The site on this polyketide cyclase / dehydrase and lipid transport protein posed a problem of mixed chemistry. Its strands presented mostly nonpolar side chains, while its helices interspersed them with charges, so a binder had to cover oily surface without leaving buried polar groups unpaired.

Target sequence: MPKLEYFVPVNASLQTIWDVLLDRIEHPERYMQGIDSFEFLESTEDYAVREILIQGFPLRERITIDERLGEVRYALQDHPLFQGDVYNALIPPAHNDPKALPVVQFRMDWQPLNSEAQSAEAEGAPLLEASLKDAVHYVRDLAEHIEVKKSQANPV

Starting 68-residue minibinder: EEFKLSEEREKEIKERHKEIVKFFKRLFKRLSPNLDESEALYFLIPFMLPFLHFLVFPDDIFKEVLED

Predicted starting complex, target first:
């Protein structure tokens, strides 16, 4: 299965973008629909284990936060049909291009655990790729919105 | 205060959402010959999880999959 990824330049500071990526961890209700509740089963500076209840179904993820690499990794835990990771990455601008912007990348690397899951993933892949692009664009648009509001709140 | 997408972006995402709902309804029908609705939805949720991770719109996709 080909891995899904998408990335765009973002006209916002590294800190603004990073804060949005962390907000997706801490407030999944702002980014996902149908959440009944969620809780953190473990929480440290470097990782968390989060459980989300969706229609009574538990979704458990081990979330690794590496600020040095600018990467958040969501690893599925104990899922009956899929194994793998989603990555949210913040890539700083190229140092040899003064016009370069930071880049946000989402990447999905999931493996189906049976033939039915494989067939469903293959059938849904174009829609999943489009949804991935929507999520990346949303992070960009939100980060840029926040950056504009910061400028308006602190005019010089 | 509330962030909002442009009308064109919202329309594009809503159309994609309809396509996703159609896809899950198709999977639901494939699963449901031997299960009741609650059981079939329970098995559908694992397939929906990749999309839930990337869904940006606030609509409740589970309600739409179960409609009709």
């Amino acid at each position: 299965m080909p891995k899904l990824e998408y990335f765009v330049p973002v006209n916002a500071s590294l800190q603004t973008i990073w804060d949005v990526l962390l907000d997706r961890i801490e407030h999944p209700e702002r980014y996902m629909q149908g959440i009944d509740s969620f809780e953190f089963l473990e929480s440290t500076e470097d990782y968390a284990v989060r459980e989300i209840l969706i229609q009574g179904f538990p979704l458990r993820e081990r979330i690794t936060i590496d600020e040095r690499l600018g990467e958040v990794r969501y690893a599925l835990q104990d899922h009956p049909l899929f194994q793998g990771d989603v990555y949210n990455a913040l890539i700083p601008p190229a140092h040899n291009d003064p016009k370069a912007l930071p880049v946000v990348q989402f990447r999905m690397d999931w493996q189906p655990l049976n033939s039915e899951a494989q067939s469903a993933e293959a059938e849904g892949a174009p829609l999943l790729e489009a949804s991935l692009k929507d999520a990346v664009h949303y992070v960009r648009d939100l980060a840029e919105h926040i950056e504009v509001k910061k400028s308006q709140a602190n005019p010089v | 205060e509330e962030f909002k997408l442009s009308e064109e972006r919202e329309k594009e995402i809503k159309e994609r959402h309809k396509e996703i709902v159609k896809f899950f309804k198709r999977l639901f029908k494939r699963l449901s010959p031997n299960l009741d609705e609650s059981e079939a939805l329970y098995f559908l949720i694992p397939f929906m999880l990749p999309f839930l991770h990337f869904l940006v719109f606030p609509d409740d996709i589970f309600k739409e999959v179960l409609e009709d």

All structures and outcomes were computed by modelling, and none was measured experimentally. Mutations were made in the binder, and each variant was compared with the parent sequence, the best design up to that point.

## Arg9→Tyr

Arg9→Tyr scored level with the parent sequence and was not kept. In binder helix 1, tyrosine still touched target His137, but its hydrogen bond went to the backbone of target Asp134 instead. Removing a positive charge near target Arg140 brought no net gain.

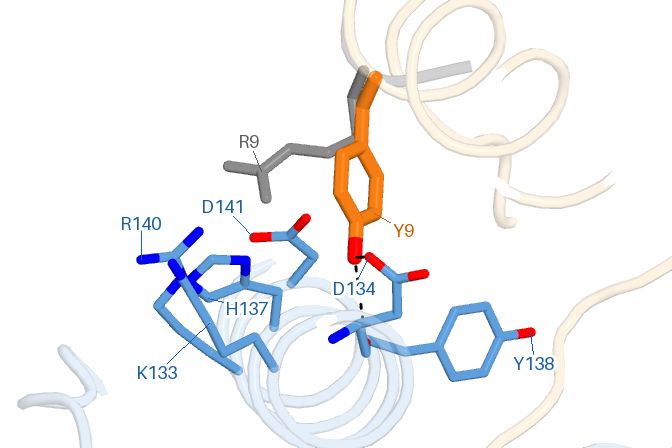
Arg9→Tyr beside target Asp134, His137 and Arg140, with the old side chain gray, the new one orange and target residues blue. Here and below, any dashes link polar atoms that lie close in one sampled model; the description keeps to bonds found in a majority of the models.

## Phe23→Lys

Phe23→Lys came out behind in the prediction. The helix 1 ring had covered target Glu123, Gly124 and Leu127, a patch that probably suited a flat, nonpolar group. The variant could not be placed reliably, leaving the lysine's contacts unknown.

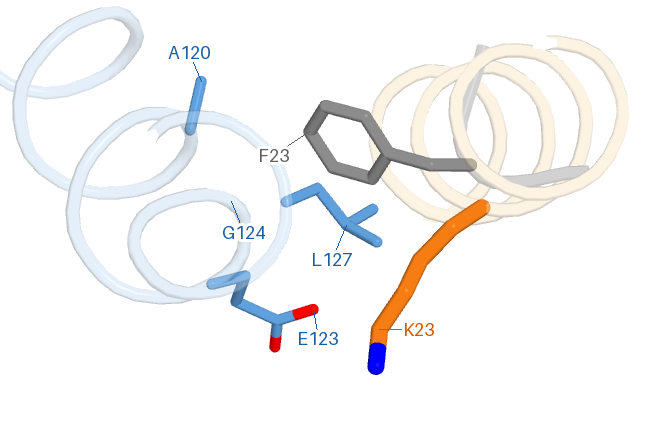
Phe23→Lys with target Glu123, Gly124 and Leu127.

## Phe54→Leu

Phe54→Leu left predicted binding essentially unchanged and was set aside. From helix 2, phenylalanine had reached target Val86, Phe106, Met108, Ser131, Leu132 and Ala135. Leucine retained only Ser131 and Leu132, suggesting that a smaller hydrophobic residue sufficed.

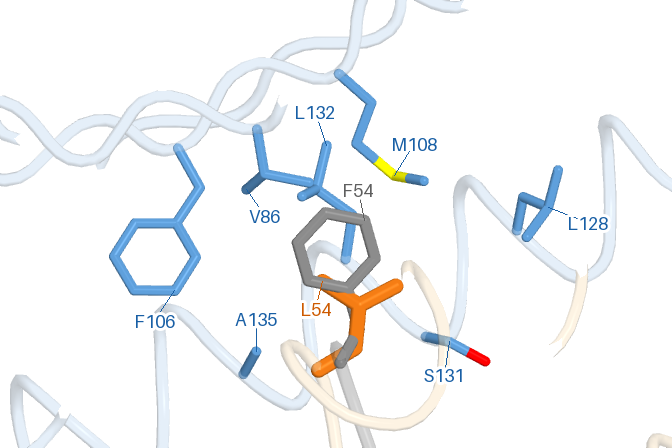
Phe54→Leu among target Val86, Phe106, Ser131 and Leu132.

## Phe47→Thr

Phe47→Thr scored about the same as the parent sequence, which was retained. The helix 2 ring had met target Leu81, Phe82, Glu116, Ala117 and Ala120, whereas threonine hydrogen-bonded to target His79. The binder shifted and its Phe28 reached target Leu81, possibly compensating.

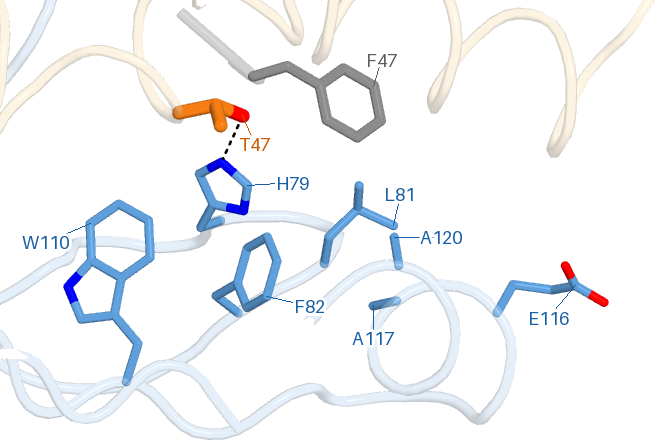
Phe47→Thr with target His79, Leu81, Phe82 and Ala120.

## Ile20→Tyr

Ile20→Tyr made no clear difference to the prediction and was not adopted. Tyrosine preserved the helix 1 contact with target Leu127 and added hydrogen bonds to its backbone and to target Ser131. These may only have repaid the cost of taking the hydroxyl out of water.

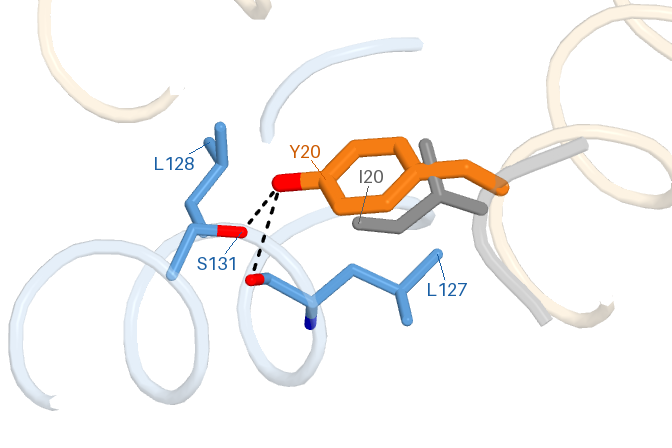
Ile20→Tyr beside target Leu127, Leu128 and Ser131.

## Leu49→Asp and Phe62→Ile

Together, Leu49→Asp and Phe62→Ile were predicted to weaken binding. Leu49 in helix 2 had touched target Leu59, His79 and Trp110, and Phe62 in helix 3 had touched target Ile54 and Gln55. No dependable arrangement emerged for the variant. A carboxylate in largely nonpolar surroundings was a plausible cause, but this pair could not separate the two effects.

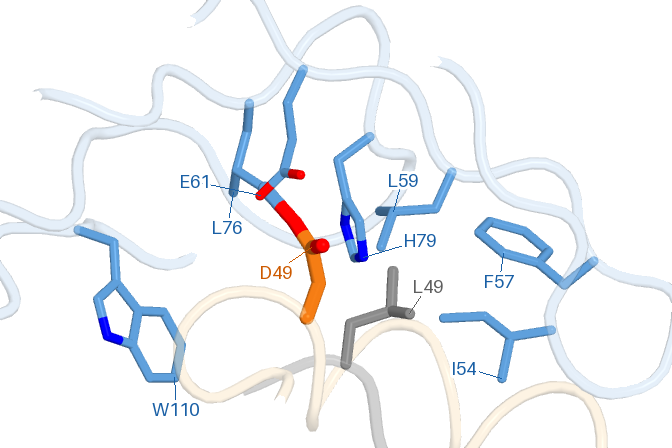
Leu49→Asp among target Leu59, His79 and Trp110.

## Phe54→Trp

Phe54→Trp scored below the parent sequence. Of phenylalanine's target partners, only Val86 and Phe106 remained. Since leucine had been tolerated, the larger indole probably fitted this pocket poorly.

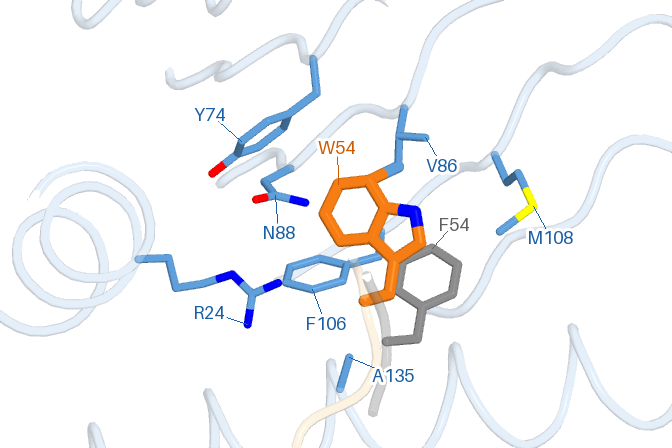
Phe54→Trp with target Val86, Phe106, Met108 and Ala135.

## Phe62→Ile

Alone, Phe62→Ile came out ahead in the prediction and was carried forward. Isoleucine kept target Gln55 but lost target Ile54, so the contacts did not explain the gain. The result did point to Leu49→Asp as the liability in the earlier pair.

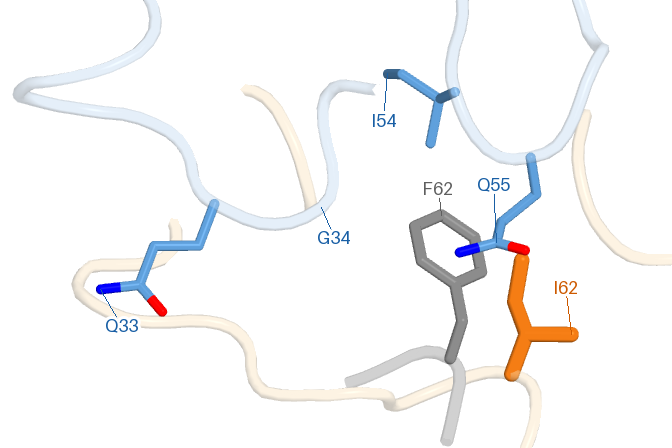
Phe62→Ile beside target Ile54 and Gln55.

## Leu35→Lys

Leu35→Lys was predicted to strengthen binding and joined the parent sequence. This loop leucine had lacked a consistent partner, whereas lysine formed a salt bridge with target Glu116, probably putting an idle position to use. Binder Ile45 also gained contacts with target Ile54 and Gln55.

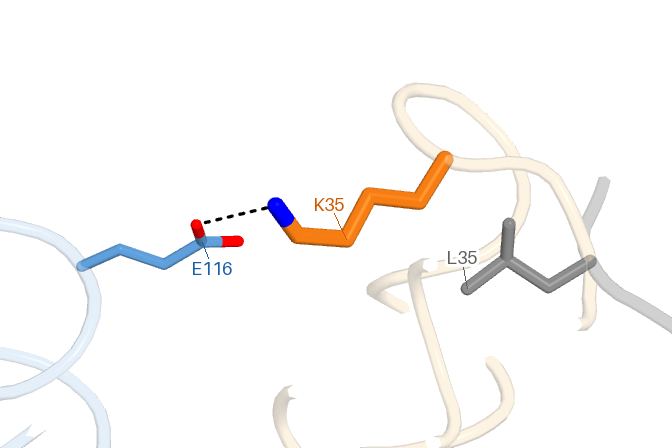
Leu35→Lys near target Glu116, with the old binder laid onto the new pose.

## Pro58→Asp

With Pro58→Asp, the design fell behind in the prediction. The loop proline had rested against target Met32 and Gln33, while aspartate made only a backbone hydrogen bond to Gln33. Lost nonpolar contact or a more flexible loop may have been responsible.

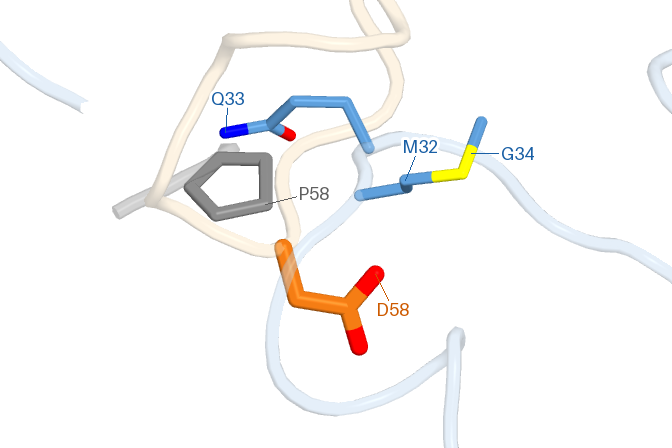
Pro58→Asp with target Met32, Gln33 and Gly34.

## Glu1→His and Leu52→Ala

The variant combining Glu1→His and Leu52→Ala scored below the parent sequence. The binder's first residue exchanged a marginal contact with target Lys149 for contact with target Arg30. In helix 2, leucine had grazed target Tyr31, Met32, Gln33 and Ile54, and alanine grazed only Met32 and Ile54. Neither mutation could be singled out from this variant.

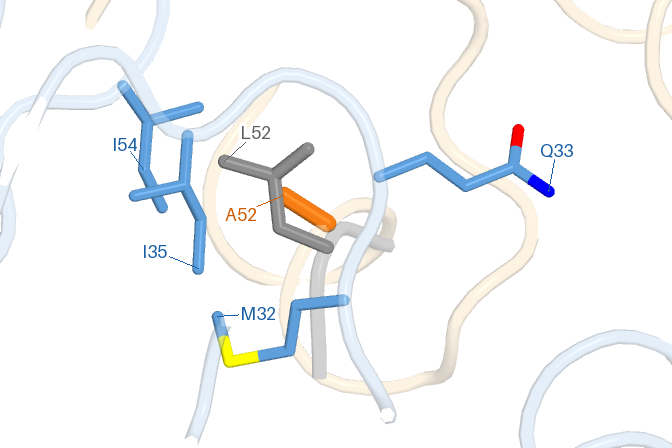
Leu52→Ala near target Met32, Gln33 and Ile54.

## Glu1→His

By itself, Glu1→His was predicted to weaken binding. Histidine found no stable partner this time. A weak attraction between glutamate and target Lys149 may have been lost, although so faint a contact offered little explanation.

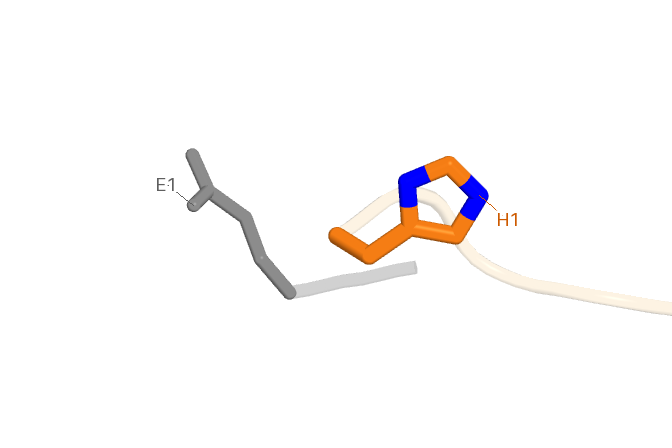
Glu1→His, with no target residue close enough to be drawn.

## Phe51→Trp and Leu55→Phe

Phe51→Trp with Leu55→Phe scored above the parent sequence, and both were kept. In helix 2, tryptophan met the same target residues as phenylalanine: Gly124, Leu127 and Leu128. In the following loop, Leu55 had only brushed target Tyr31, whereas Phe55 lay against target Ser131. The larger aromatics may have covered the target helix more fully, but their separate contributions were unresolved.

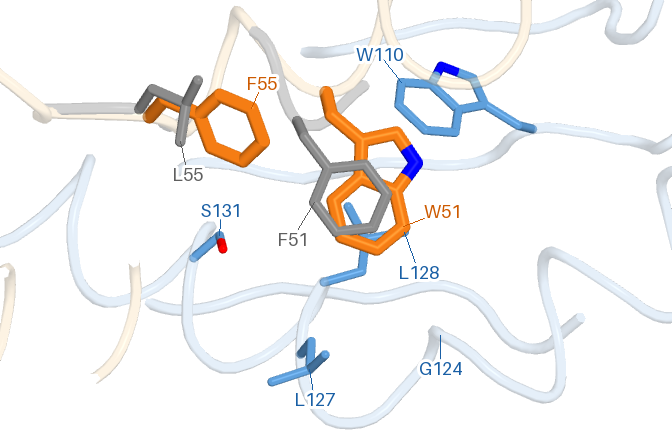
Phe51→Trp and Leu55→Phe with target Gly124, Leu127, Leu128 and Ser131.

## Pro46→Gln and Phe55→Pro

Pro46→Gln and Phe55→Pro together came out behind in the prediction. In helix 2, glutamine added a hydrogen bond to target His79 but gave up proline's contact with target Phe57. Binder position 55 moved from target Ser131 to Asp134 and Ala135. Either change could have contributed.

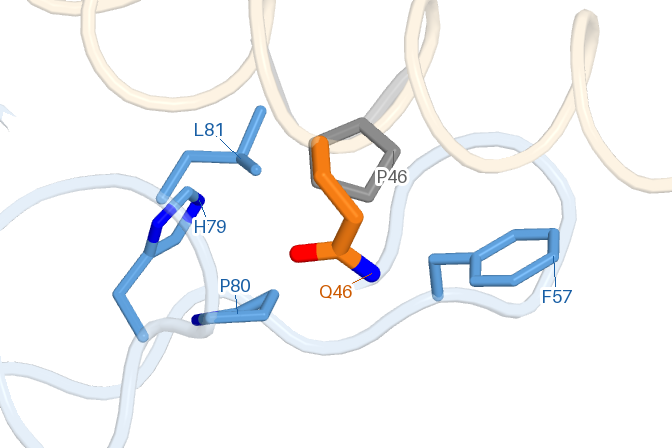
Pro46→Gln among target Phe57, His79, Pro80 and Leu81.

## Leu52→Ala

Leu52→Ala alone scored far below the parent sequence. Leucine now sat against target Met32, while alanine merely skimmed that residue and target Ile54. Binder His53 also lost Met32, and binder Leu49 lost target Leu59, suggesting that the leucine helped seat this stretch of helix 2.

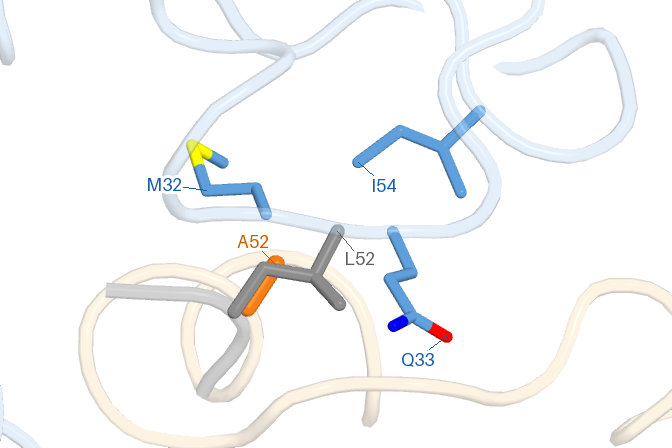
Leu52→Ala beside target Met32, Gln33 and Ile54.

## Phe55→Pro

Phe55→Pro on its own was predicted to weaken binding greatly. Contact with target Ser131 gave way to contacts with target Ala135 and Tyr138. Proline lacks a backbone NH and restricts the chain, so it may have distorted the exit from helix 2 in both variants that carried it.

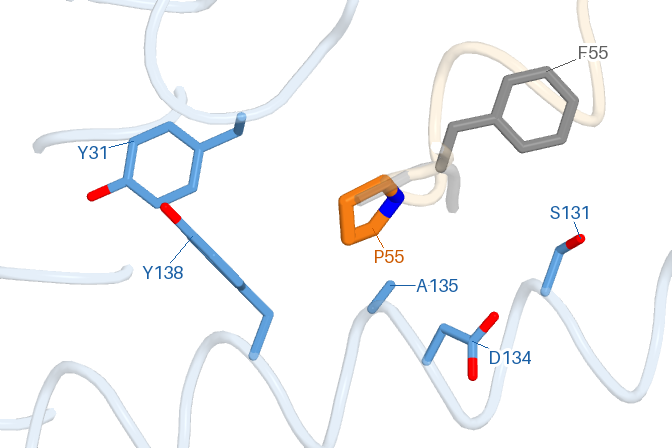
Phe55→Pro with target Ser131, Ala135 and Tyr138.

## His53→Phe

His53→Phe came out far behind in the prediction. The helix 2 histidine had hydrogen-bonded to target Glu61 and, through its backbone, to target Arg24, while touching target Met32, Tyr74 and Val86. Phenylalanine kept only Val86. Its ring cannot donate a conventional hydrogen bond and probably left Glu61 unsatisfied.

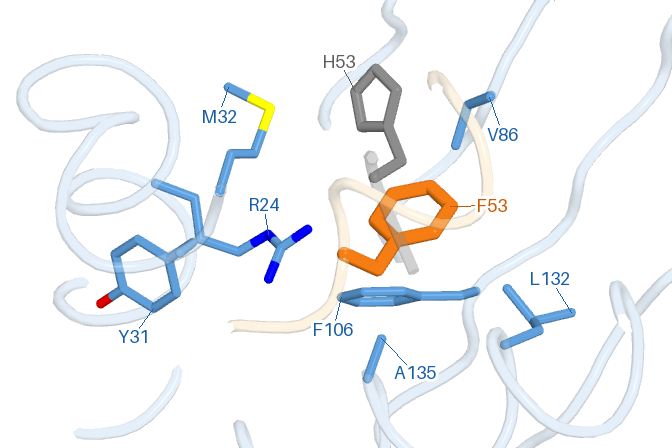
His53→Phe near target Arg24, Met32 and Val86.

## The resulting design

The best design carried Leu35→Lys, Phe51→Trp, Leu55→Phe and Phe62→Ile. It scored far above the starting sequence, and its interface was predicted with confidence.

Final sequence: EEFKLSEEREKEIKERHKEIVKFFKRLFKRLSPNKDESEALYFLIPFMLPWLHFFVFPDDIIKEVLED

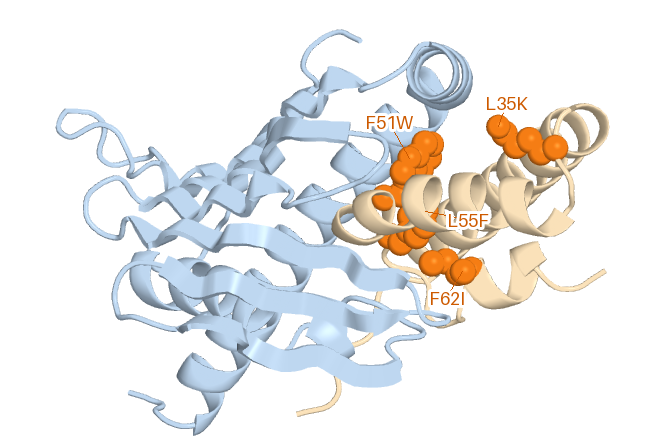
The whole final complex, with the target pale blue, the binder pale orange and side chains that differ from the start as orange spheres.

## What the predictions favored

The predictions favored a largely hydrophobic binder helix 2 with a polar anchor, His53, paired with target Glu61. Around it, they favored leucine at binder positions 49 and 52, phenylalanine or leucine at 54, and Trp51 together with Phe55. Position 47 was more permissive, accepting threonine with a shift in pose.

Beyond this core, the preferred binder had Phe23 over target Gly124, Lys35 opposite target Glu116, proline at 58, isoleucine at 62 and glutamate at 1. Binder Arg16, Arg26 and Arg30 formed modelled salt bridges with target Asp134 or Glu123, although their importance was untested. Tyrosine at binder position 9 or 20 offered no predicted advantage.

The binder changes to avoid included lysine at 23, tryptophan at 54, aspartate at 58 and probably aspartate at 49. The largest predicted losses came from shortening Leu52 to alanine, placing proline at 55 and replacing His53 with a nonpolar ring.